# Mutating an antibody against a PAP2 family phosphatase

The target is a phosphatase PAP2 family protein from Oscillospiraceae.

Target sequence: MEWLLQADLAVTGWINTHLHTALLDAVLPFVTTLGDNGFIWILFTVCLLLFKRTRRWGMVCGIALLTGYLTGEVFLKNLVARARPFTHLEGFQLLIPEPAGFSFPSGHSASSFAGATSLFFMNHRNGWWAYPLAGLIAFSRVYLSVHFVTDITAGILLGVASAFFARWLCDRYLARTP

Starting antibody Fv, with heavy (HC) and light (LC) chains each numbered sequentially: VH: QVQLQQSRAELARPGASVKMSCKASGYTSPRYYVQWVKQRPGQALEWIGYISPYKGKTKNNQKFKDKATLTADKSSSTAYMQLSSLTSDDSAVYYCARSQYLEGYWGQGTTLTVSS VL: DIVLTQSPAILSVTPGDSVSLSCRASQSVSSKLHWYQQRSHESPRLLITYASNSLSGIPSRFSGNGSGTDFTLNINSVETEDFGMYFCQQSLDGTRTFGGGTKLEIK

Predicted complex (target, then binder):
Amino acid sequence: MEWLLQADLAVTGWINTHLHTALLDAVLPFVTTLGDNGFIWILFTVCLLLFKRTRRWGMVCGIALLTGYLTGEVFLKNLVARARPFTHLEGFQLLIPEPAGFSFPSGHSASSFAGATSLFFMNHRNGWWAYPLAGLIAFSRVYLSVHFVTDITAGILLGVASAFFARWLCDRYLARTP
Amino acid sequence: QVQLQQSRAELARPGASVKMSCKASGYTSPRYYVQWVKQRPGQALEWIGYISPYKGKTKNNQKFKDKATLTADKSSSTAYMQLSSLTSDDSAVYYCARSQYLEGYWGQGTTLTVSS
Amino acid sequence: DIVLTQSPAILSVTPGDSVSLSCRASQSVSSKLHWYQQRSHESPRLLITYASNSLSGIPSRFSGNGSGTDFTLNINSVETEDFGMYFCQQSLDGTRTFGGGTKLEIK
């Protein structure tokens, strides 16, 4: 356990001292705002729910986001209560406002992969753009030193699992549409 | 392997200005602040302020607001502090310091002597 | 301004003893308190960040704890190179202040 934390700190430290450019410093704070409170993925959910043809997948996505939120933000963050990477760094300048709350798991990662996986279930061609977007949102959190790599990994797993659960739930309890 | 090299000791007259430098040898991330600290002989450390090389943002101790001006040259990895309107109370050793990664670096100090 | 009061001002010990240095803040600084060592005629050296996080290369005999207003630096089994001045420093609102220091000296 302790060596895993040291490895997480080492990776986070390496990124914040070596892997930076003016372009990424400008772009990634904007990219990360797309995942604030699940914004972009809730927007897709609402759009899918508005049309009969896509409503089932809007329900899958909505349930996936809700499941990931309840498990991650409500349960796991408060249970694990992990301090964020930047609290180990004296004199470090954050590029975004200091996020409130705990580190594990990453909510941006969970919501992004829940949304992307749900859109992939609807049409596999969505994987081409949805997963890169989700990945970029997730990476922005490590780049900005607000989450550890293990927080992101757990978020990804939670998000994908939430999407599968949501699909299973919809398949089991909702009438199929021909 | 970062080392902070500060400029040579300065001798100045009351009322003059001096400009000290703090150059990093090795890679330094602009996302870490450079701090300046004053220490009179036998006394505790006194924080002067910091500068962010990334955007040039500064924050000063109110005591030094009109005394010390902090600047940085990102391309040369050098931070500067200019002390103005010197008095004998400004005679001290001045340190620059920065953290990077899980490490802390301090310069060797620049001794300023103000005498008439 | 946040005032940091360090106690004791002087601590005389024999190598091998374990000691605790105290730093009390005039208001809560949460966990934003840092510890420095300064040996005679040397630049200060950062030991501990955020009350308890040791930096690279700091011997394991140094540890810190505390939050809010009361903080402690512990040195288990003091070695001869540990004698010198120790300062706490807070960083709560971007401004920094240092404590007056504790001198660790040989008995």

All structures and effects described here are computed rather than measured, and real binding may differ.

## Trial 1: HC Pro30 to lysine

Is binding impaired by lysine in place of HC Pro30?

Prediction: Yes, modelled binding is impaired. The proline rests against target His20, and with lysine the antibody cannot be placed reliably. Losing the rigid ring may loosen this loop.

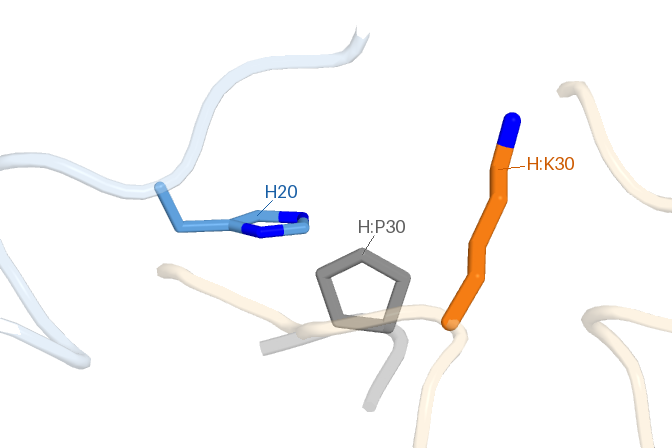
HC Pro30 (old, gray) becomes lysine (new, orange) beside His20 (target, blue). In every panel, a dashed line is a polar contact in that particular model; the text goes by what most predictions agree on, which may be fewer bonds.

## Trial 2: HC Ser99 to alanine, HC Tyr101 and LC Tyr50 to histidine

Does alanine in place of HC Ser99, with histidine in place of both HC Tyr101 and LC Tyr50, make this binder stickier?

Prediction: No, it is predicted to be less sticky. Originally, HC Ser99 grazes target Glu90, while HC Tyr101 and LC Tyr50 meet target Gly13 and Thr87, respectively. The variant's placement is uncertain, and no single mutation can be blamed.

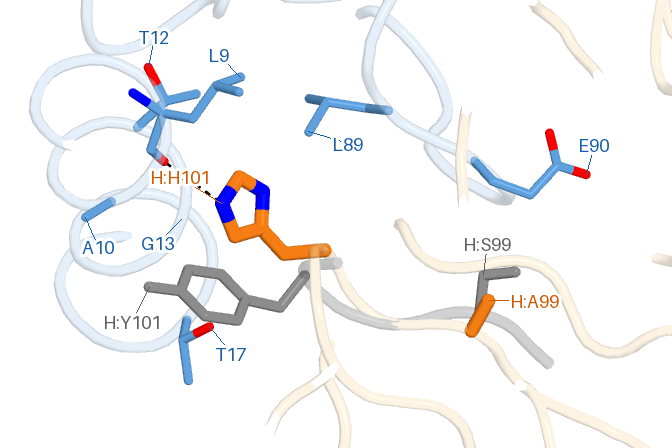
HC His101 and Ala99, with target Gly13, Thr17, Leu89 and Glu90.

## Trial 3: HC Tyr32 to glutamate, HC Tyr101 to phenylalanine, LC Thr49 to isoleucine

Do glutamate in place of HC Tyr32, phenylalanine in place of HC Tyr101 and isoleucine in place of LC Thr49 improve or spoil binding?

Prediction: They spoil computed binding badly. No dependable pose emerges. HC Tyr32 ordinarily hydrogen-bonds to target Asn16 and leans on target Phe92, where a charge may be unwelcome, though the other mutations could also contribute.

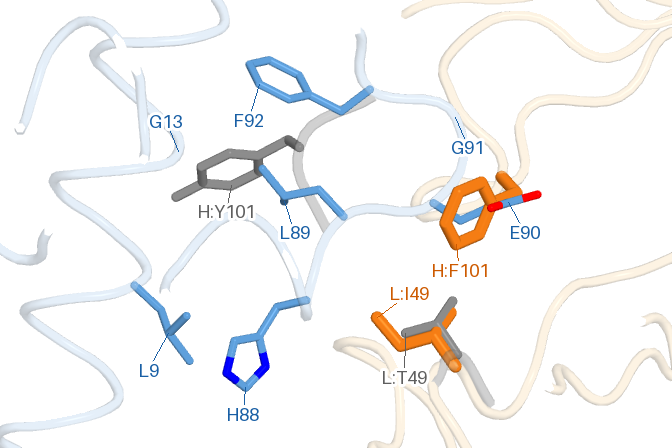
HC Phe101 and LC Ile49, overlaid on the earlier pose, with target Gly13, His88 and Glu90.

## Trial 4: HC Tyr32 to phenylalanine

Does phenylalanine in place of HC Tyr32 lose or gain affinity?

Prediction: Neither gain nor loss is expected. The hydrogen bond to target Asn16 disappears, but the ring keeps target Phe92 and adds Leu89, while HC Leu102 reaches target Leu9. The hydroxyl seems dispensable, but without a gain the tyrosine stays.

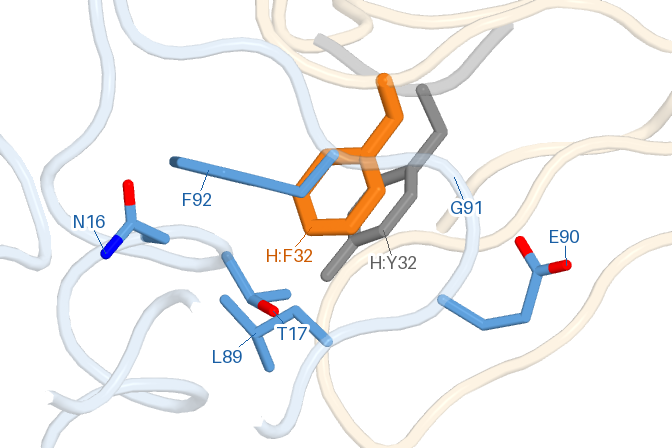
Phenylalanine at HC 32, with target Asn16, Leu89 and Phe92.

## Trial 5: HC Tyr54 to asparagine, HC Tyr101 to glutamine, LC Gln89 to valine

Are asparagine in place of HC Tyr54, glutamine in place of HC Tyr101 and valine in place of LC Gln89 a help, a hindrance or neither?

Prediction: A large hindrance to modelled binding. The mutations remove rings lying against target Asp25, Leu95 and Gly13, plus a polar group near target Glu90. Lost aromatic surface may explain why no convincing pose remains.

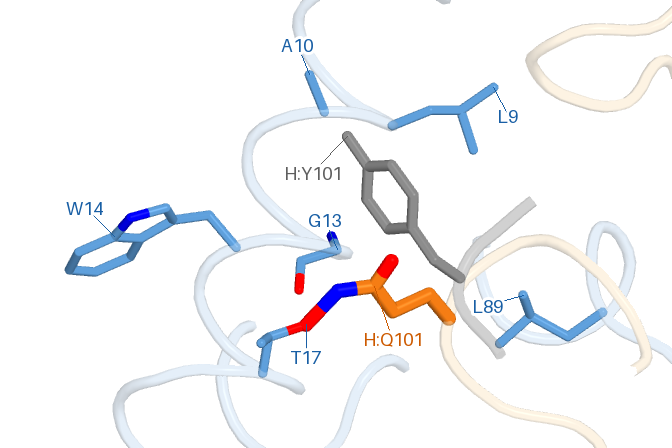
Glutamine at HC 101, with target Leu9, Gly13 and Thr17.

## Trial 6: HC Tyr33 to alanine, HC Tyr54 to histidine, LC Tyr50 to serine

Is binding impaired by alanine in place of HC Tyr33, histidine in place of HC Tyr54 and serine in place of LC Tyr50?

Prediction: Yes, predicted binding is impaired. Between them, these tyrosines cover target Gly91, Gln93, Asp25, Leu95 and Thr87. Smaller side chains probably leave gaps, although the new pose is too uncertain to tell.

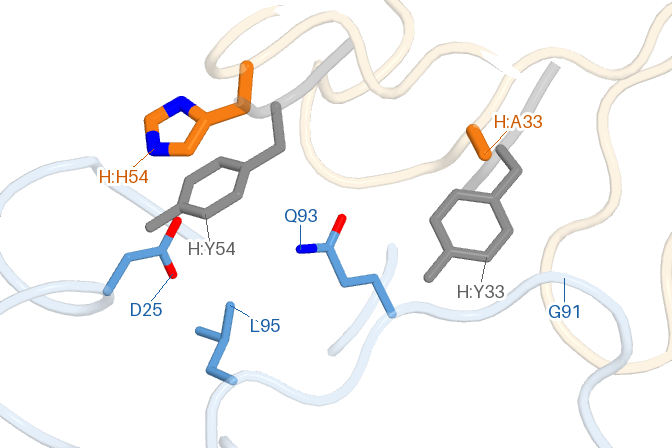
HC His54 and Ala33, overlaid on the earlier pose, with target Asp25, Gly91, Gln93 and Leu95.

## Trial 7: HC Pro30 to lysine, HC Tyr101 to phenylalanine, LC Leu55 to methionine

Do lysine in place of HC Pro30, phenylalanine in place of HC Tyr101 and methionine in place of LC Leu55 make this binder stickier?

Prediction: Yes, it is modelled as stickier and becomes the best design so far. The antibody shifts, and HC Phe101 touches target Asn16 and Thr17 as well as Gly13. HC Lys30 has no steady partner, and LC Met55 brushes target His88 and Leu89. HC Leu102 takes over contact with target Phe92 from HC Arg31 and Tyr32.

The lysine hurts on its own in trial 1, so the benefit presumably comes from the other mutations or the combination.

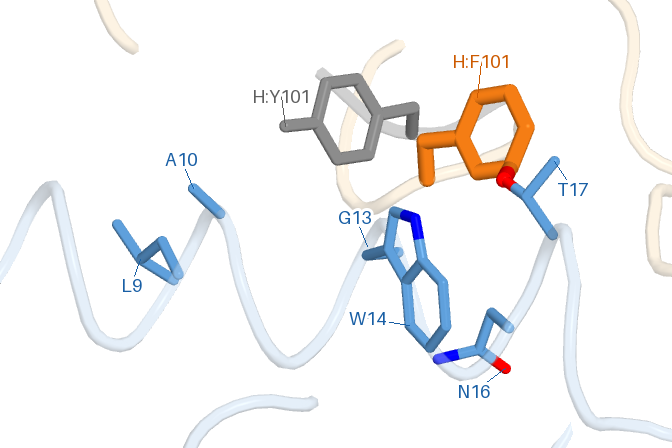
Phenylalanine at HC 101, with target Gly13, Asn16 and Thr17.

## Trial 8: LC Ser91 to threonine

Does threonine in place of LC Ser91 tend to improve or spoil binding?

Prediction: It severely spoils computed binding. The serine only skims target Glu90, yet threonine leaves no reliable pose. So faint a contact does not explain so large an effect.

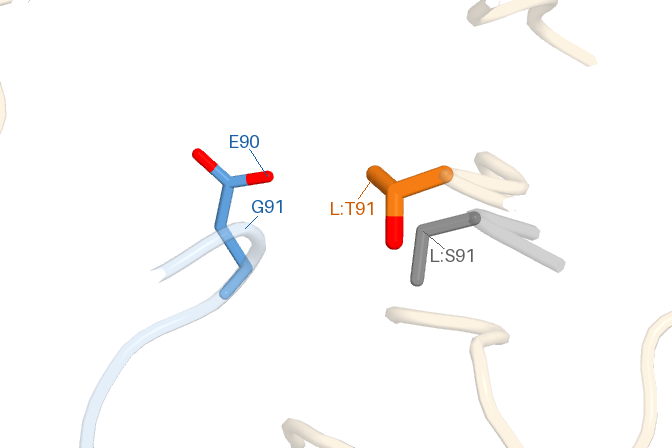
Threonine at LC 91, with target Glu90 and Gly91.

## Trial 9: HC Tyr33 to asparagine, HC Leu102 to glutamate, LC Thr49 to tyrosine

Is affinity lost or gained with asparagine in place of HC Tyr33, glutamate in place of HC Leu102 and tyrosine in place of LC Thr49?

Prediction: Much predicted affinity is lost. All the original residues engage the target's Thr87 to Gln93 stretch, and the variant cannot be positioned with confidence. A missing ring, a charge beside target Phe92 or added bulk near target Leu89 could each be responsible.

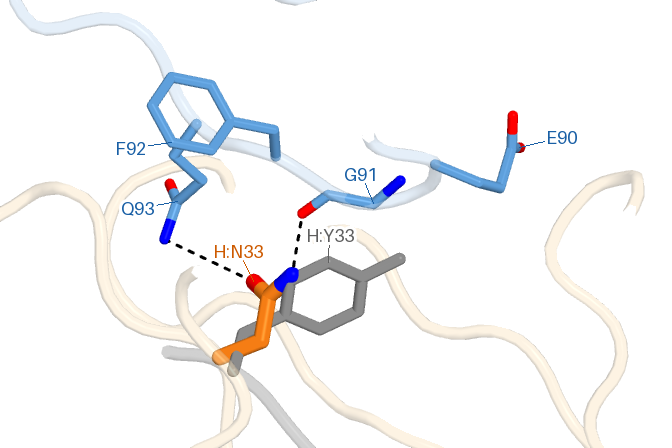
Asparagine at HC 33, with target Glu90, Gly91 and Gln93.

## Trial 10: HC Ser99 to phenylalanine

What is the verdict on phenylalanine in place of HC Ser99: help, hindrance or neither?

Prediction: A hindrance to modelled binding. Contact moves from target Leu89 to Glu90. Despite gains elsewhere, HC Tyr54 and Lys55 lose hydrogen bonds to target Asp25 and Leu94, suggesting that the bulky ring displaces other parts of the interface.

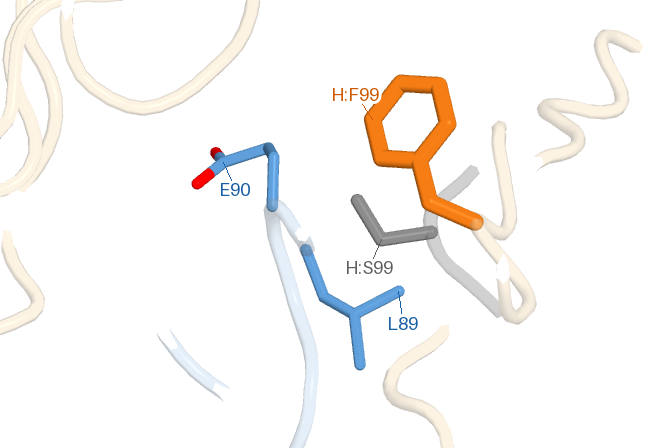
Phenylalanine at HC 99, with target Leu89 and Glu90.

## Trial 11: HC Leu102 to glycine

Is binding impaired by glycine in place of HC Leu102?

Prediction: Not at all; predicted binding is greatly enhanced, making this the best design so far. Leucine's contacts with target Thr12 and Phe92 give way to a backbone-to-backbone hydrogen bond with target His88. HC Phe101 now nestles among target Leu9, Thr12, Asn16, Pro85, Leu89, Phe92 and Ser145, and HC Arg31 regains its backbone bond with target Gln93.

Glycine's small size and flexibility plausibly let the neighbouring ring enter this largely hydrophobic pocket.

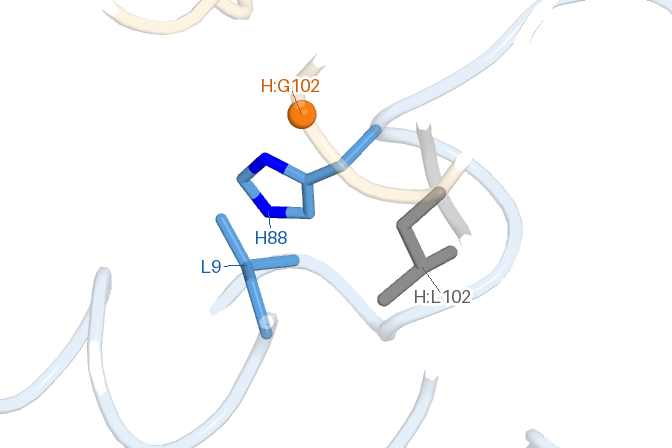
Glycine at HC 102, with target Leu9 and His88 and the old binder overlaid on the new pose.

## Trial 12: HC Ser99 to threonine

Does threonine in place of HC Ser99 make this binder stickier?

Prediction: No, it is expected to be less sticky. Threonine still touches target Leu89 and bonds to the target Glu90 backbone, but no longer packs against that glutamate. HC Tyr33 also loses its backbone bond with target Gly91. Even an extra methyl group may crowd this spot.

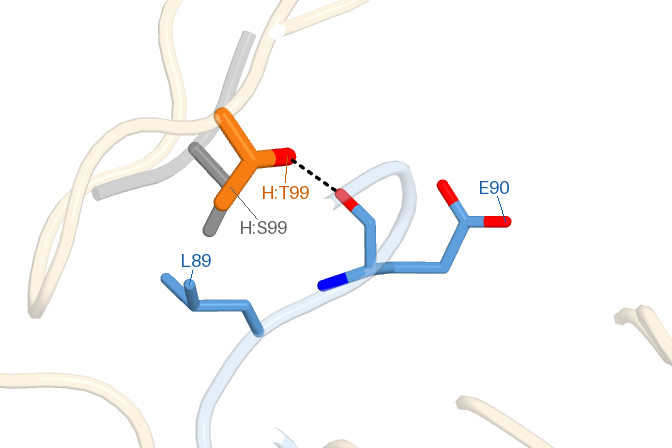
Threonine at HC 99, with target Leu89 and Glu90.

## Trial 13: LC Ser56 to aspartate

Does aspartate in place of LC Ser56 tend to improve or spoil binding?

Prediction: It spoils modelled binding considerably. Serine hydrogen-bonds to target Gln6, whereas aspartate finds no lasting partner, perhaps because its carboxylate cannot donate a hydrogen bond. Farther away, HC Ser29 and Tyr33 lose bonds to target Asn16 and Gly91.

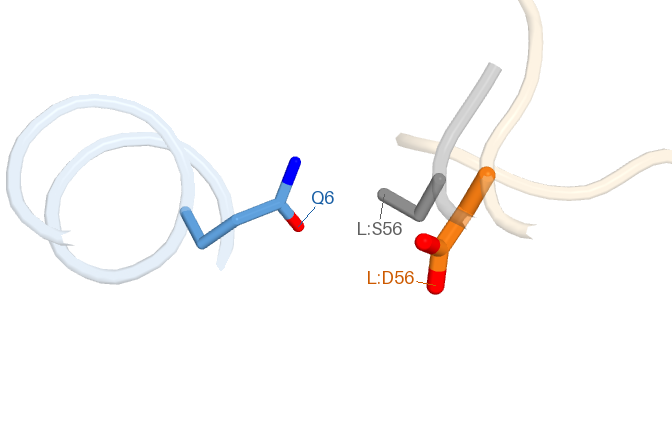
Aspartate at LC 56, with target Gln6.

## Trial 14: HC Phe101 to glutamate

Does glutamate in place of HC Phe101 lose or gain affinity relative to the best design so far?

Prediction: It loses a great deal of computed affinity. Phenylalanine fills the pocket around target Leu9, Leu89 and Phe92, while glutamate merely grazes target Thr17. The bond between HC Gly102 and target His88 also goes. Burying a charge among those greasy side chains is probably too costly.

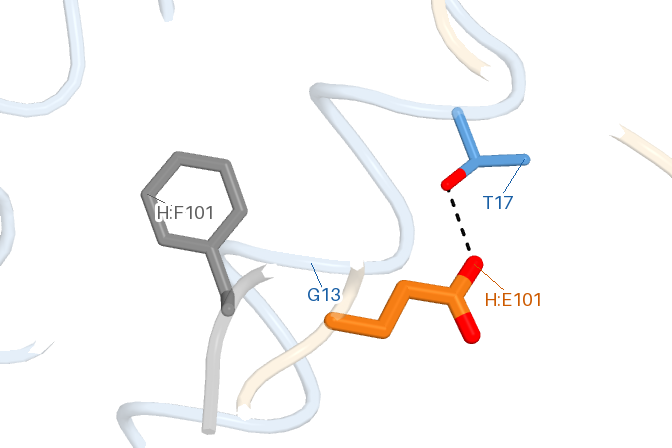
Glutamate at HC 101, with target Gly13 and Thr17 and the old binder overlaid on the new pose.

## Trial 15: LC Asn53 to tyrosine

Is tyrosine in place of LC Asn53 a help, a hindrance or neither?

Prediction: A major hindrance to predicted binding. Asparagine hydrogen-bonds to the backbone and side chain of target Thr87 and lies against target His88. Tyrosine yields no trustworthy pose, likely because its ring cannot mimic the compact amide.

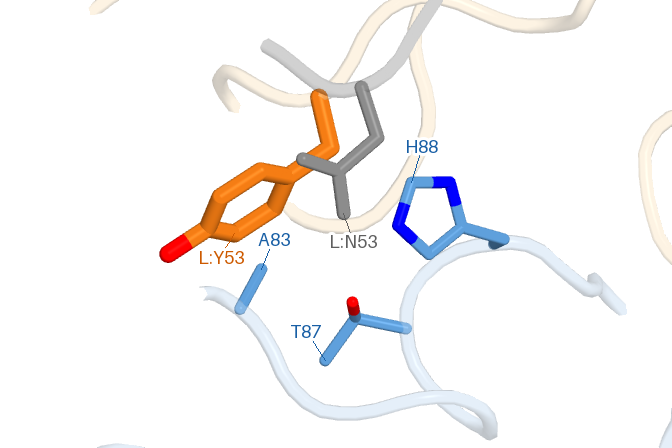
Tyrosine at LC 53, with target Ala83, Thr87 and His88.

## Trial 16: HC Gln100 to glycine

Is binding impaired by glycine in place of HC Gln100?

Prediction: No, modelled binding is enhanced, and the mutation is kept. Both residues only brush target His88 and Leu89, and a faint contact with target Thr17 disappears. Meanwhile, HC Arg31 gains a hydrogen bond to target His20. The benefit may be indirect, with a trimmer loop seating more easily.

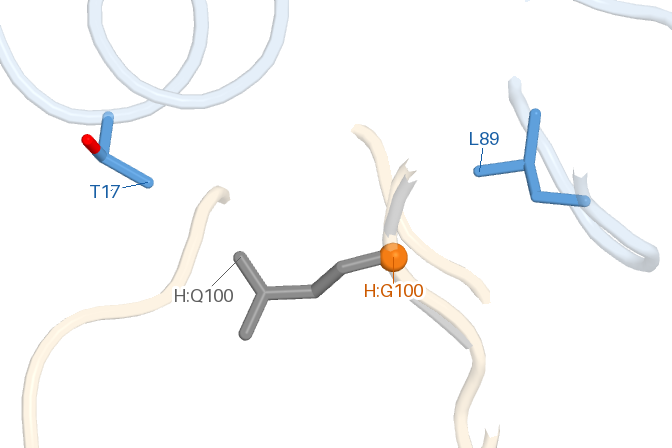
Glycine at HC 100, with target Thr17 and Leu89.

## The final design: HC Lys30, Gly100, Phe101, Gly102 and LC Met55

The best design overall combines the mutations from trials 7, 11 and 16. It has a confidently modelled interface and is predicted to bind far better than the starting antibody.

Final sequence: VH: QVQLQQSRAELARPGASVKMSCKASGYTSKRYYVQWVKQRPGQALEWIGYISPYKGKTKNNQKFKDKATLTADKSSSTAYMQLSSLTSDDSAVYYCARSGFGEGYWGQGTTLTVSS VL: DIVLTQSPAILSVTPGDSVSLSCRASQSVSSKLHWYQQRSHESPRLLITYASNSMSGIPSRFSGNGSGTDFTLNINSVETEDFGMYFCQQSLDGTRTFGGGTKLEIK

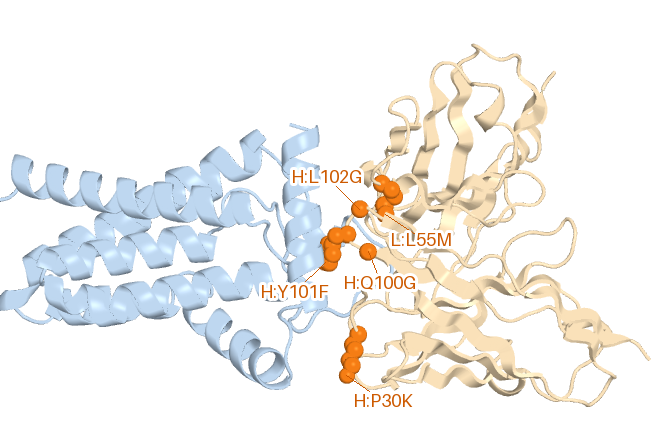
The final complex, with the target pale blue, the binder pale orange and the mutated side chains as orange spheres.

## What this target wants from a binder

The predictions favor a hydrophobic ring at HC 101, seated among target Leu9, Pro85, Leu89 and Phe92 and flanked by glycines. Little serine suits HC 99, while aromatic residues at HC 32, 33 and 54 cover target Leu89, Phe92, Gln93 and Leu95. HC Arg31 adds hydrogen bonds to target Asn16, His20, Gln93 and Tyr143.

They also favor compact polar partners: LC Asn53 and Thr49 for target Thr87, and LC Ser56 for target Gln6. Target Glu90 forms a salt bridge with LC Arg96 and hydrogen bonds with HC Gln35 and LC Gln89, though no trial isolates these contacts.

The predictions argue against negative charge at HC 101 or LC 56, extra bulk at HC 99, LC 53 or LC 91, and replacing several interface tyrosines at once.